A phenylalanine projects from a helix at this site on the target, a DUF1249 domain-containing protein from Gammaproteobacteria. Around it lie other aromatic side chains, leucines and charged residues, with strands and loops bordering the helices.

The target sequence: MNFSAAETTAKLQQRERSLFMRKLVRHNLTSLMGLYEENSSLLFRLIPEIRSLEVGSEQQLENPLPLILKIQEQSPYTTTLNLTHRFIGESGEEEEPSAKIRLYYDSDQAEVLSMSQGESLRSFLSLIKSGEENLDARWRLNLFLNHWLRYCLEQGYQF

The starting design, a 71-residue minibinder: DDDDDAEEESERRVEEAKRRLKALLKEIKRAKEQGNDEEVEELMEQAMRVLNELWPEKLRAKALENERRRR

Predicted starting complex, target first:
């Protein structure tokens, strides 16, 4: 069965539009929720006792660099914490990266609520958050957290 | 010696990555002004790859400096 030239052209255009739509939804809700689930799993590996830690408690791991954990909120279904690396930078002691993260135990997900930065991260965070809040910006923030947590585990951190 | 050279080379790679990221940011702004959504997405993926490789390397460089100071 041979297609006419017009029918063949129409099918190719339809396939191109379909591929374009798939690219536009690459960072859709499903992929973001999957990233949230990965980050939750990594956080439990980093902080096995996370659900039993007291609000206001702070722990610091020294090697290879200071890594500080602060518990800001605890409830039966959520924990909110701050995770911070501290090091000596050009202008003295810096706290980069530093992220406020919330875990949701009913869905086994974790998301970045905010990320604060020293001077060296400021221009790069504008890249991550460029434009208004949207799924792509949230995906980029949580992808950064994913790489950061994997680095911490590779270096042997455990609270 | 060899550890100091590795620390200096790591810091040089970090600075090069910072320059690349700034250049990508300029390209992203230009592509956005042109309405080229496909180019923006591709440039953003490149920028995120550079950023996510950069930051662990920066932390590694600082860890080497911290270990040297402890000796």
């Amino acid at each position: 069965m041979n297609f006419s030239a017009a029918e063949t052209t129409a099918k190719l255009q339809q396939r191109e539009r379909s591929l374009f739509m798939r690219k536009l939804v690459r960072h859709n809700l499903t992929s973001l929720m999957g990233l949230y689930e990965e980050n939750s799993s990594l956080l439990f590996r980093l902080i096995p006792e996370i659900r039993s830690l007291e609000v206001g408690s702070e722990q610091q791991l020294e090697n290879p660099l200071p890594l500080i954990l602060k518990i800001q909120e605890q409830s039966p279904y959520t924990t909110t914490l701050n995770l911070t690396h501290r090091f000596i930078g050009e202008s003295g002691e810096e706290e980069e990266p530093s992220a406020k993260i919330r875990l949701y135990y009913d869905s086994d997900q974790a998301e970045v609520l905010s990320m604060s930065q020293g001077e060296s991260l400021r221009s790069f965070l504008s890249l991550i958050k460029s434009g208004e809040e949207n799924l792509d910006a949230r995906w980029r923030l949580n992808l950064f957290l994913n790489h950061w947590l994997r680095y911490c585990l590779e270096q042997g951190y455990q609270f | 010696d060899d550890d100091d050279d590795a620390e200096e080379e790591s810091e040089r790679r970090v600075e090069e990555a910072k320059r690349r990221l700034k250049a990508l940011l300029k390209e992203i702004k230009r592509a956005k002004e042109q309405g080229n959504d496909e180019e923006v997405e591709e440039l953003m993926e490149q920028a995120m790859r550079v950023l996510n490789e950069l930051w662990p390397e920066k932390l590694r460089a600082k860890a080497l400096e911290n270990e040297r100071r402890r000796r």

Nothing was measured in a laboratory: every structure was predicted, and every effect was judged from the computed interface.

At the start, the binder's first helix laid L21 against that phenylalanine, target F124, and L25 against target L127. Its second helix ran from target R26 and R140, past F144 and Y151, to F87 and the loop around P64. Each step edited the current lead, the best design so far, and was compared with it.

## Step 1: A47→V

A47→V was predicted to be strongly detrimental to binding. Binder A47, in the second helix, had no consistent target contact, and the variant could not be placed reliably. Valine is bulkier and less suited to helices, but the contacts did not explain the loss.

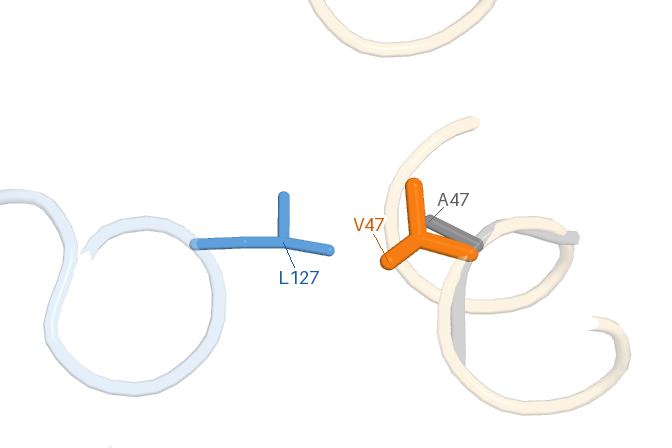
A47→V overlaid on the earlier pose near target L127, with the old side chain gray, the new one orange and target residues blue. Throughout, dashed lines are the polar contacts of just the one model drawn; the text counts only contacts that most of the models share.

## Step 2: W55→M

Our calculations indicated that W55→M strongly favored complex formation. The tryptophan, in the second helix, had touched target E96, P97, S120, L121 and F144. Methionine kept P97 and F144 and exchanged the rest for H147 and W148. A slender, flexible chain probably fitted among these rings better than a rigid indole.

Elsewhere, binder E41 gained a salt bridge to target R140, and binder R60 reached Y151 and paired with E154. Binder K32, E45 and L59 lost their links to target S130, R26 and F87, respectively. This variant became the current lead.

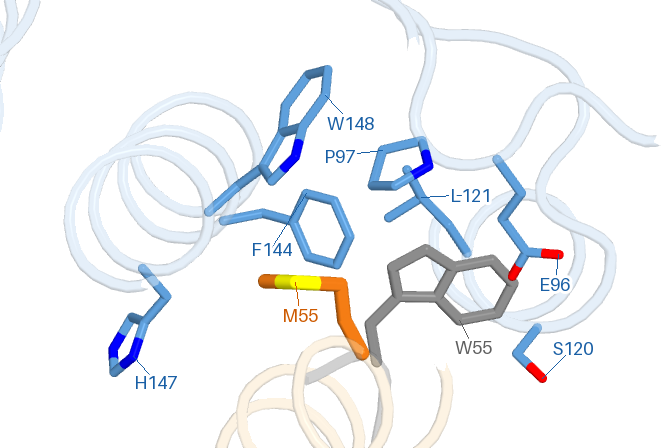
W55→M with target E96, P97, S120, L121, F144, H147 and W148.

## Step 3: K58→L/L59→Y

With K58→L/L59→Y in place, the binder appeared in the model to fall far short of the current lead. Binder K58 had formed a salt bridge with target E96, while L59 nestled among L65, H85, P97 and Y151. No dependable complex emerged. Either the lost charge or crowding by tyrosine could have been responsible.

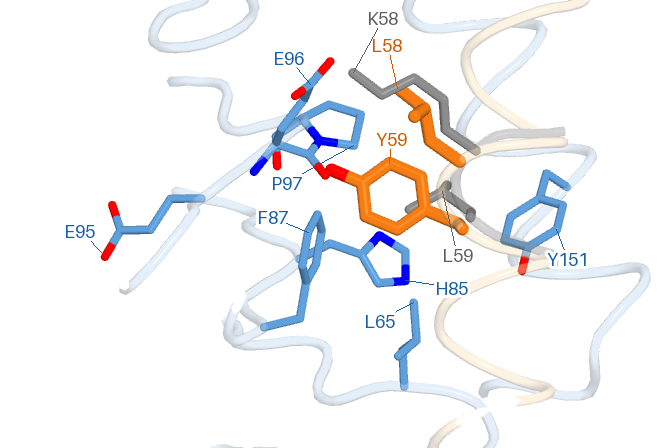
K58→L/L59→Y overlaid on the earlier pose near target L65, H85, F87, E96, P97 and Y151.

## Step 4: N52→F/K58→Q

N52→F/K58→Q was expected to weaken binding greatly. Binder N52 had rested against target H147, where a phenyl ring might not fit, and neutral glutamine could not reproduce the K58 salt bridge to target E96. The variant's placement was uncertain, and the two effects could not be separated.

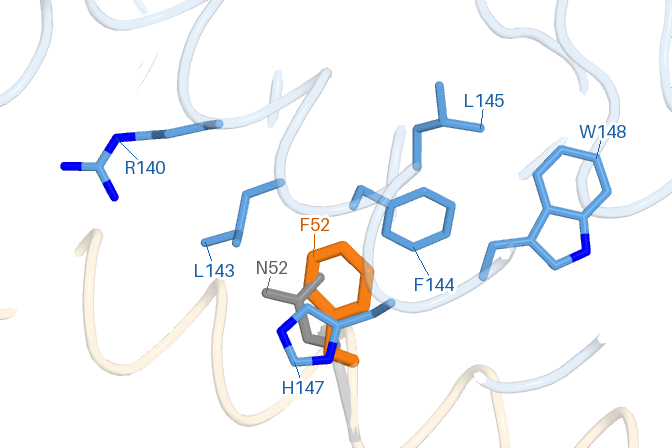
N52→F overlaid on the earlier pose near target L143, F144, H147 and W148.

## Step 5: E41→Y/L59→R

The calculations indicated that E41→Y/L59→R strongly disfavored the complex. Binder E41 had touched target M21 and paired with R140, though close to the like charge of D136. Tyrosine removed that acid, while arginine brought a charge to the largely nonpolar seat of binder L59. Either might explain why no convincing arrangement was found.

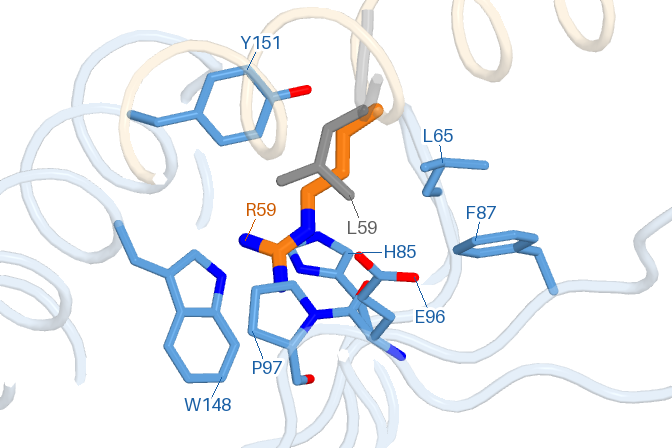
L59→R overlaid on the earlier pose near target L65, H85, P97 and Y151.

## Step 6: E45→L

With E45→L, the modelled binder substantially underperformed the current lead. Binder E45 had only grazed target R140, and leucine found no lasting partner. Binder E41 lost its salt bridge to R140 and L25 left S123, although M48, N52 and R69 gained contacts with target W139, L143 and the I88 backbone. An acid may suit this spot near the target's arginines, but the local contacts hardly accounted for so large an effect.

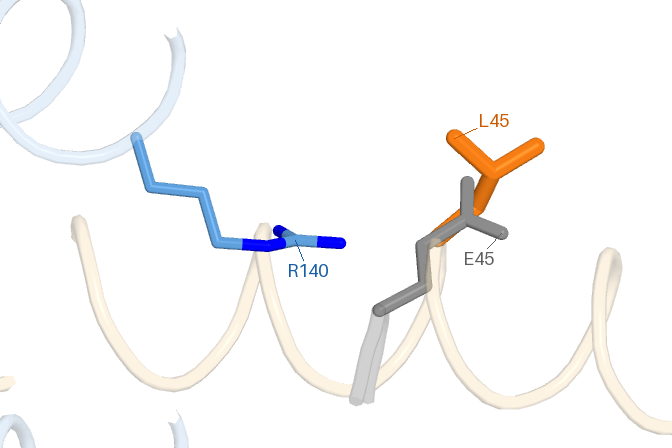
E45→L with target R140.

## Step 7: M48→Q

M48→Q was predicted to be neutral for binding. Binder M48 had lain against target F124, R140 and F144. Glutamine, similar in length, kept F124 and R140, traded F144 for L143 and hydrogen-bonded to R140. Binder E41 lost both its bridge to R140 and its unfavorable proximity to D136. The position seemed to border polar and nonpolar surface, accepting either chemistry. The edit was not kept.

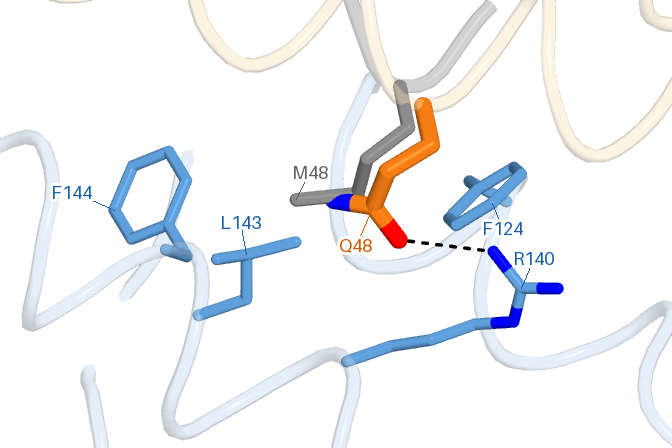
M48→Q with target F124, R140, L143 and F144.

## Step 8: K62→W

Our calculations showed K62→W weighing heavily against complex formation. The lysine, late in the binder's second helix, had leaned on target L65 and F87. Tryptophan is hydrophobic like those partners, yet the variant had no trustworthy placement. Its broad double ring may have been the wrong shape.

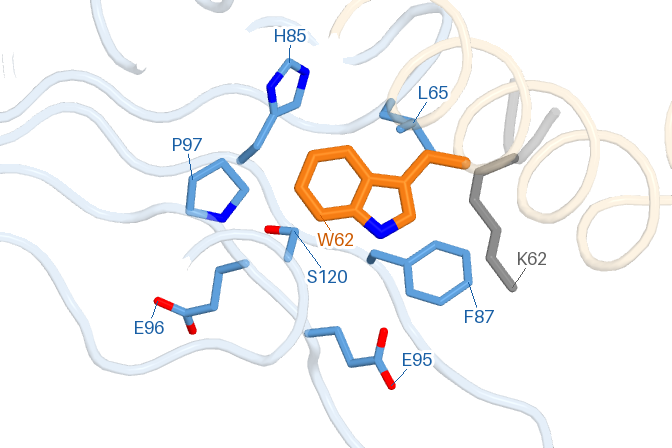
K62→W with target L65, H85, F87, E96 and P97.

## Step 9: L25→F/L59→N

Carrying L25→F/L59→N, the binder was computed to trail far behind the current lead. Binder L25, in the first helix, had covered target S123, F124 and L127. Phenylalanine added bulk there, while asparagine made position 59 smaller and polar. Both changes touched hydrophobic patches, and the resulting complex was too uncertain to interpret.

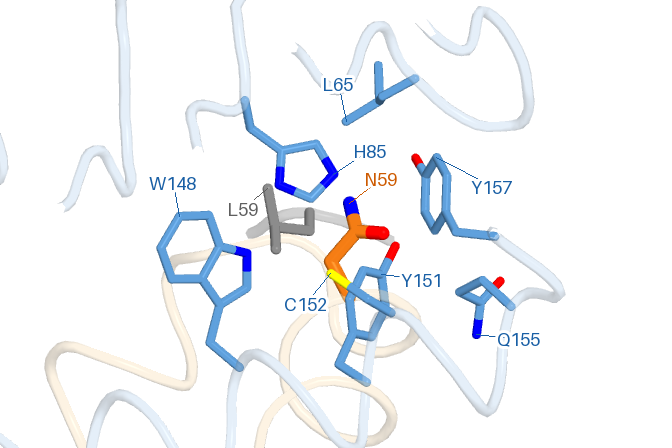
L59→N overlaid on the earlier pose near target L65, H85, W148 and Y151.

## Step 10: M48→L/L51→Y

M48→L/L51→Y was predicted to be detrimental to binding. Binder L48 kept target R140 but exchanged F124 and F144 for I128 and L143. Binder L51 had touched S120, L121, F124 and F144; tyrosine gave up S120, added I128 and hydrogen-bonded to Q117. The E41–R140 bridge and the binder's L25 contact with S123 disappeared. The new hydrogen bond apparently did not repay this rearrangement, though neither edit could be singled out.

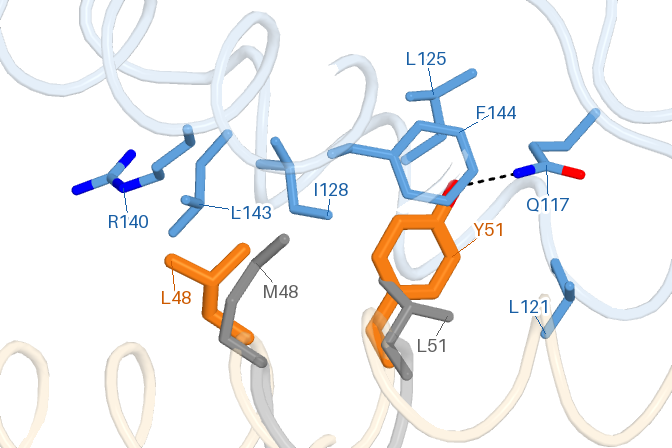
M48→L/L51→Y with target Q117, L121, I128, R140, L143 and F144.

## Step 11: N52→V/R69→S

The calculations indicated that N52→V/R69→S strongly disfavored association, and they left the binding geometry unresolved. Binder N52 had met target H147, whereas R69, near the binder's end, had no regular partner. As in step 4, a hydrophobic replacement for N52 accompanied a large loss, but again a second edit clouded the cause.

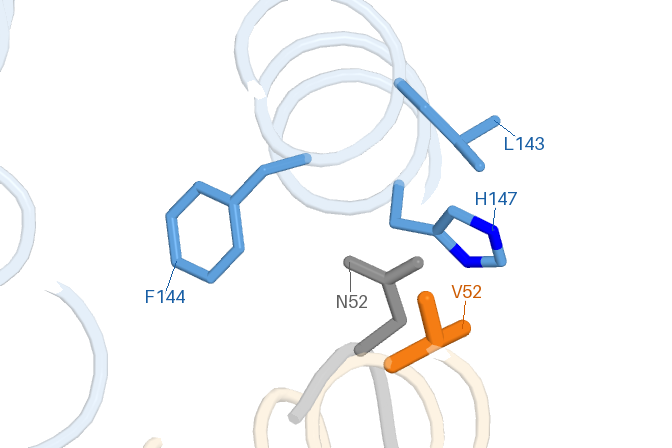
N52→V overlaid on the earlier pose near target L143, F144 and H147.

## Step 12: E45→D/M55→Q

With E45→D/M55→Q, the modelled binder roughly matched the current lead. Where binder E45 had brushed target R140, aspartate formed a salt bridge with R26. Glutamine at 55 retained target P97 and F144, lost H147 and W148, and hydrogen-bonded to Q117. Keeping an acid at 45 and a flexible chain at 55 may have sufficed, or the effects may have cancelled. Neither edit was kept.

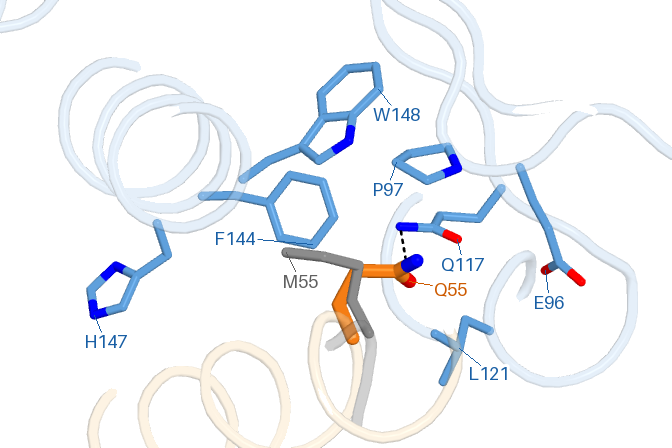
M55→Q with target P97, Q117, F144, H147 and W148.

## Step 13: L59→I/N66→Y

L59→I/N66→Y was expected to be very harmful to binding. Binder I59 kept target H85, P97 and Y151 but lost L65. Tyrosine at 66 extended the asparagine's contact with L65 to target P66 and F87. Binder R69 gained a salt bridge to E90, while R60 lost Y151 and E154. The helix may have shifted toward the target's loops at the expense of its hold near Y151, through either edit.

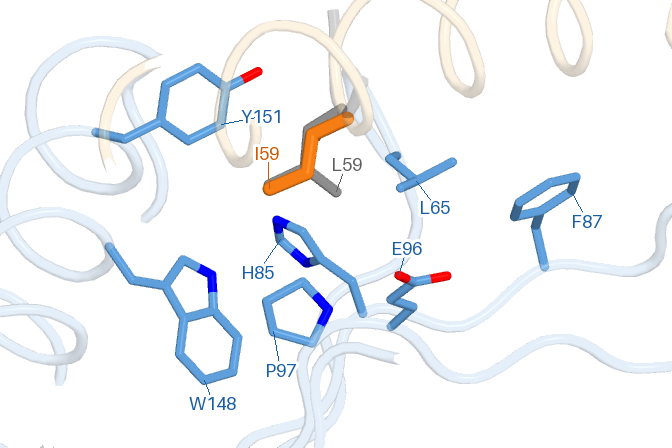
L59→I with target L65, H85, F87, P97 and Y151.

## Step 14: M55→F/A63→F

Our calculations indicated that M55→F/A63→F greatly disfavored the complex. Binder M55 had fitted among target P97, F144, H147 and W148, and the small A63 against P64. Rigid rings could have crowded either place, and no credible docking remained. Crowding at 55 would agree with the gain from removing tryptophan in step 2.

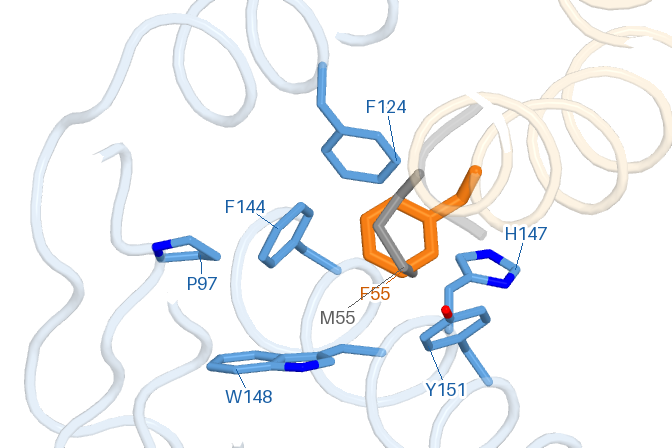
M55→F overlaid on the earlier pose near target P97, F144, H147, W148 and Y151.

## Step 15: P56→S/K62→Y

With P56→S/K62→Y in place, the binder was predicted to outbind the current lead. Serine preserved the proline's contact with target Y151 and added a hydrogen bond to H147, which also gained one from the binder's N52 backbone. Tyrosine kept the lysine's partners, target L65 and F87, and reached I88 and G89. Binder R69 settled against I88, L59 left L65, and E41 moved clear of D136.

Removing proline may have relaxed the helix, and tyrosine's single ring may have fitted where tryptophan had not. Neither edit was tested alone, and both were carried into the new lead.

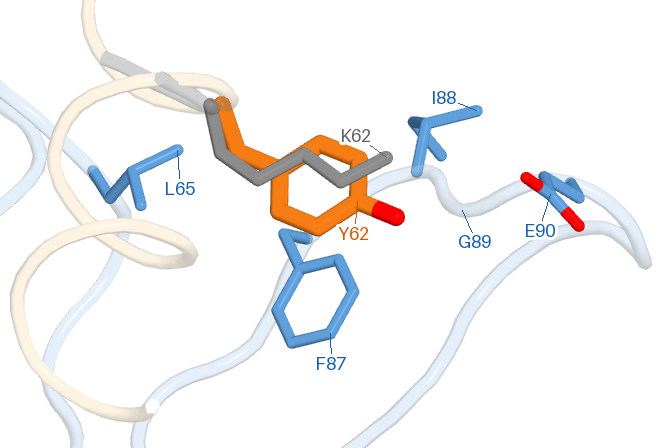
K62→Y with target L65, F87, I88, G89 and E90.

## Step 16: R69→E

R69→E was predicted to impair binding severely. Binder R69 had lain along target I88, and the variant could not be positioned with confidence. Glutamate shortened the side chain and reversed its charge, possibly bringing repulsion from nearby target E90.

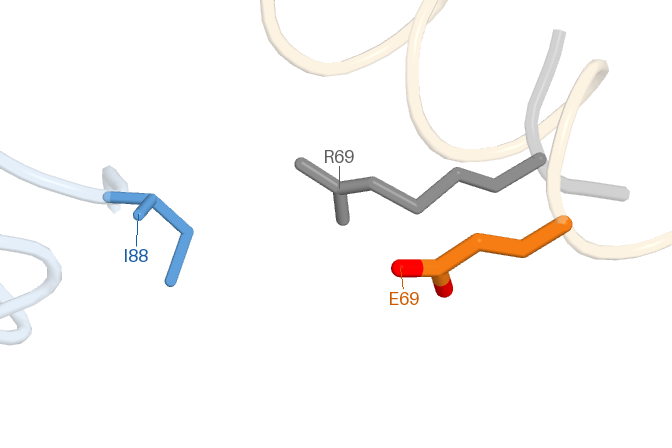
R69→E with target I88.

## Step 17: K29→W/K32→L

The calculations indicated that K29→W/K32→L strongly opposed complex formation. In the binder's first helix, K29 had touched target L127 and K32 had hydrogen-bonded to its backbone. Leucine's side chain cannot donate that bond, and tryptophan demands more room. With no reliable structure, either remained a possible cause.

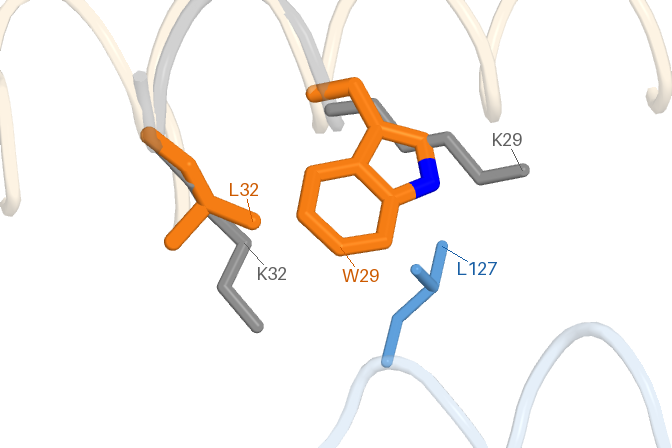
K29→W/K32→L overlaid on the earlier pose near target L127.

## Step 18: L59→N

With L59→N alone, the modelled binder fell far below the current lead and had no well-defined placement. Binder L59 had sat among target H85, P97 and Y151, rings that a short, polar amide would probably cover poorly. This isolated an edit from step 9 and suggested that leucine's nonpolar surface mattered here.

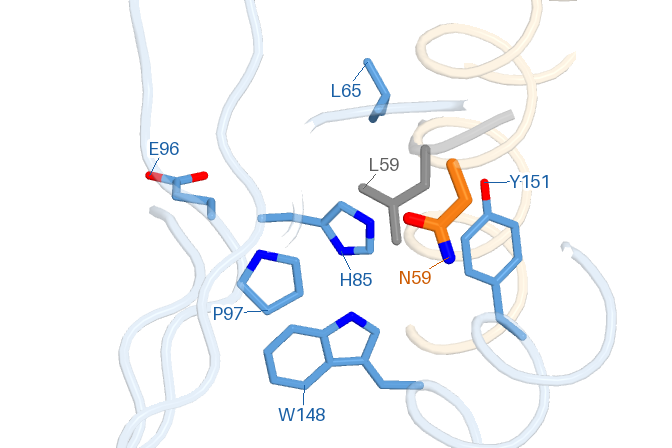
L59→N overlaid on the earlier pose near target L65, H85, P97, W148 and Y151.

## The resulting design

The best design overall was the lead from step 15, carrying W55→M/P56→S/K62→Y. Its interface was confidently modelled, and its predicted binding was far better than that of the starting design.

The final sequence: DDDDDAEEESERRVEEAKRRLKALLKEIKRAKEQGNDEEVEELMEQAMRVLNELMSEKLRAYALENERRRR

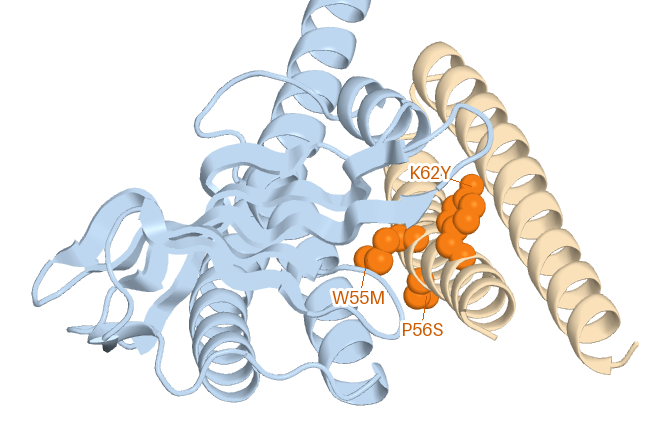
The final complex, with the target pale blue, the binder pale orange and the side chains changed from the start as orange spheres.

## What the target wants

The predictions favored a hydrophobic stripe along the binder's second helix. M44, A47, M48 and L51 gathered around target F124, supported by L25 from the first helix. Position 55, facing target F144, H147 and W148, did much better with flexible methionine than with tryptophan. Glutamine was tolerated at 48, and at 55 alongside E45→D. Position 59 favored leucine against target H85, P97 and Y151: every variant replacing it fared much worse, though only asparagine was tested alone.

Around this stripe, the predictions favored serine at 56 beside target H147 together with tyrosine at 62 against L65 and F87. They also supported keeping an acid at 45 and arginine at 69. Evidence for retaining binder K29, K32, E41, N52 and K58 came only from paired edits.

The single edits to avoid, by these calculations, were A47→V, E45→L, L59→N, K62→W and R69→E. Added bulk usually accompanied weaker predicted binding, and the models favored side chains shaped to the surface over those that were merely larger or more hydrophobic.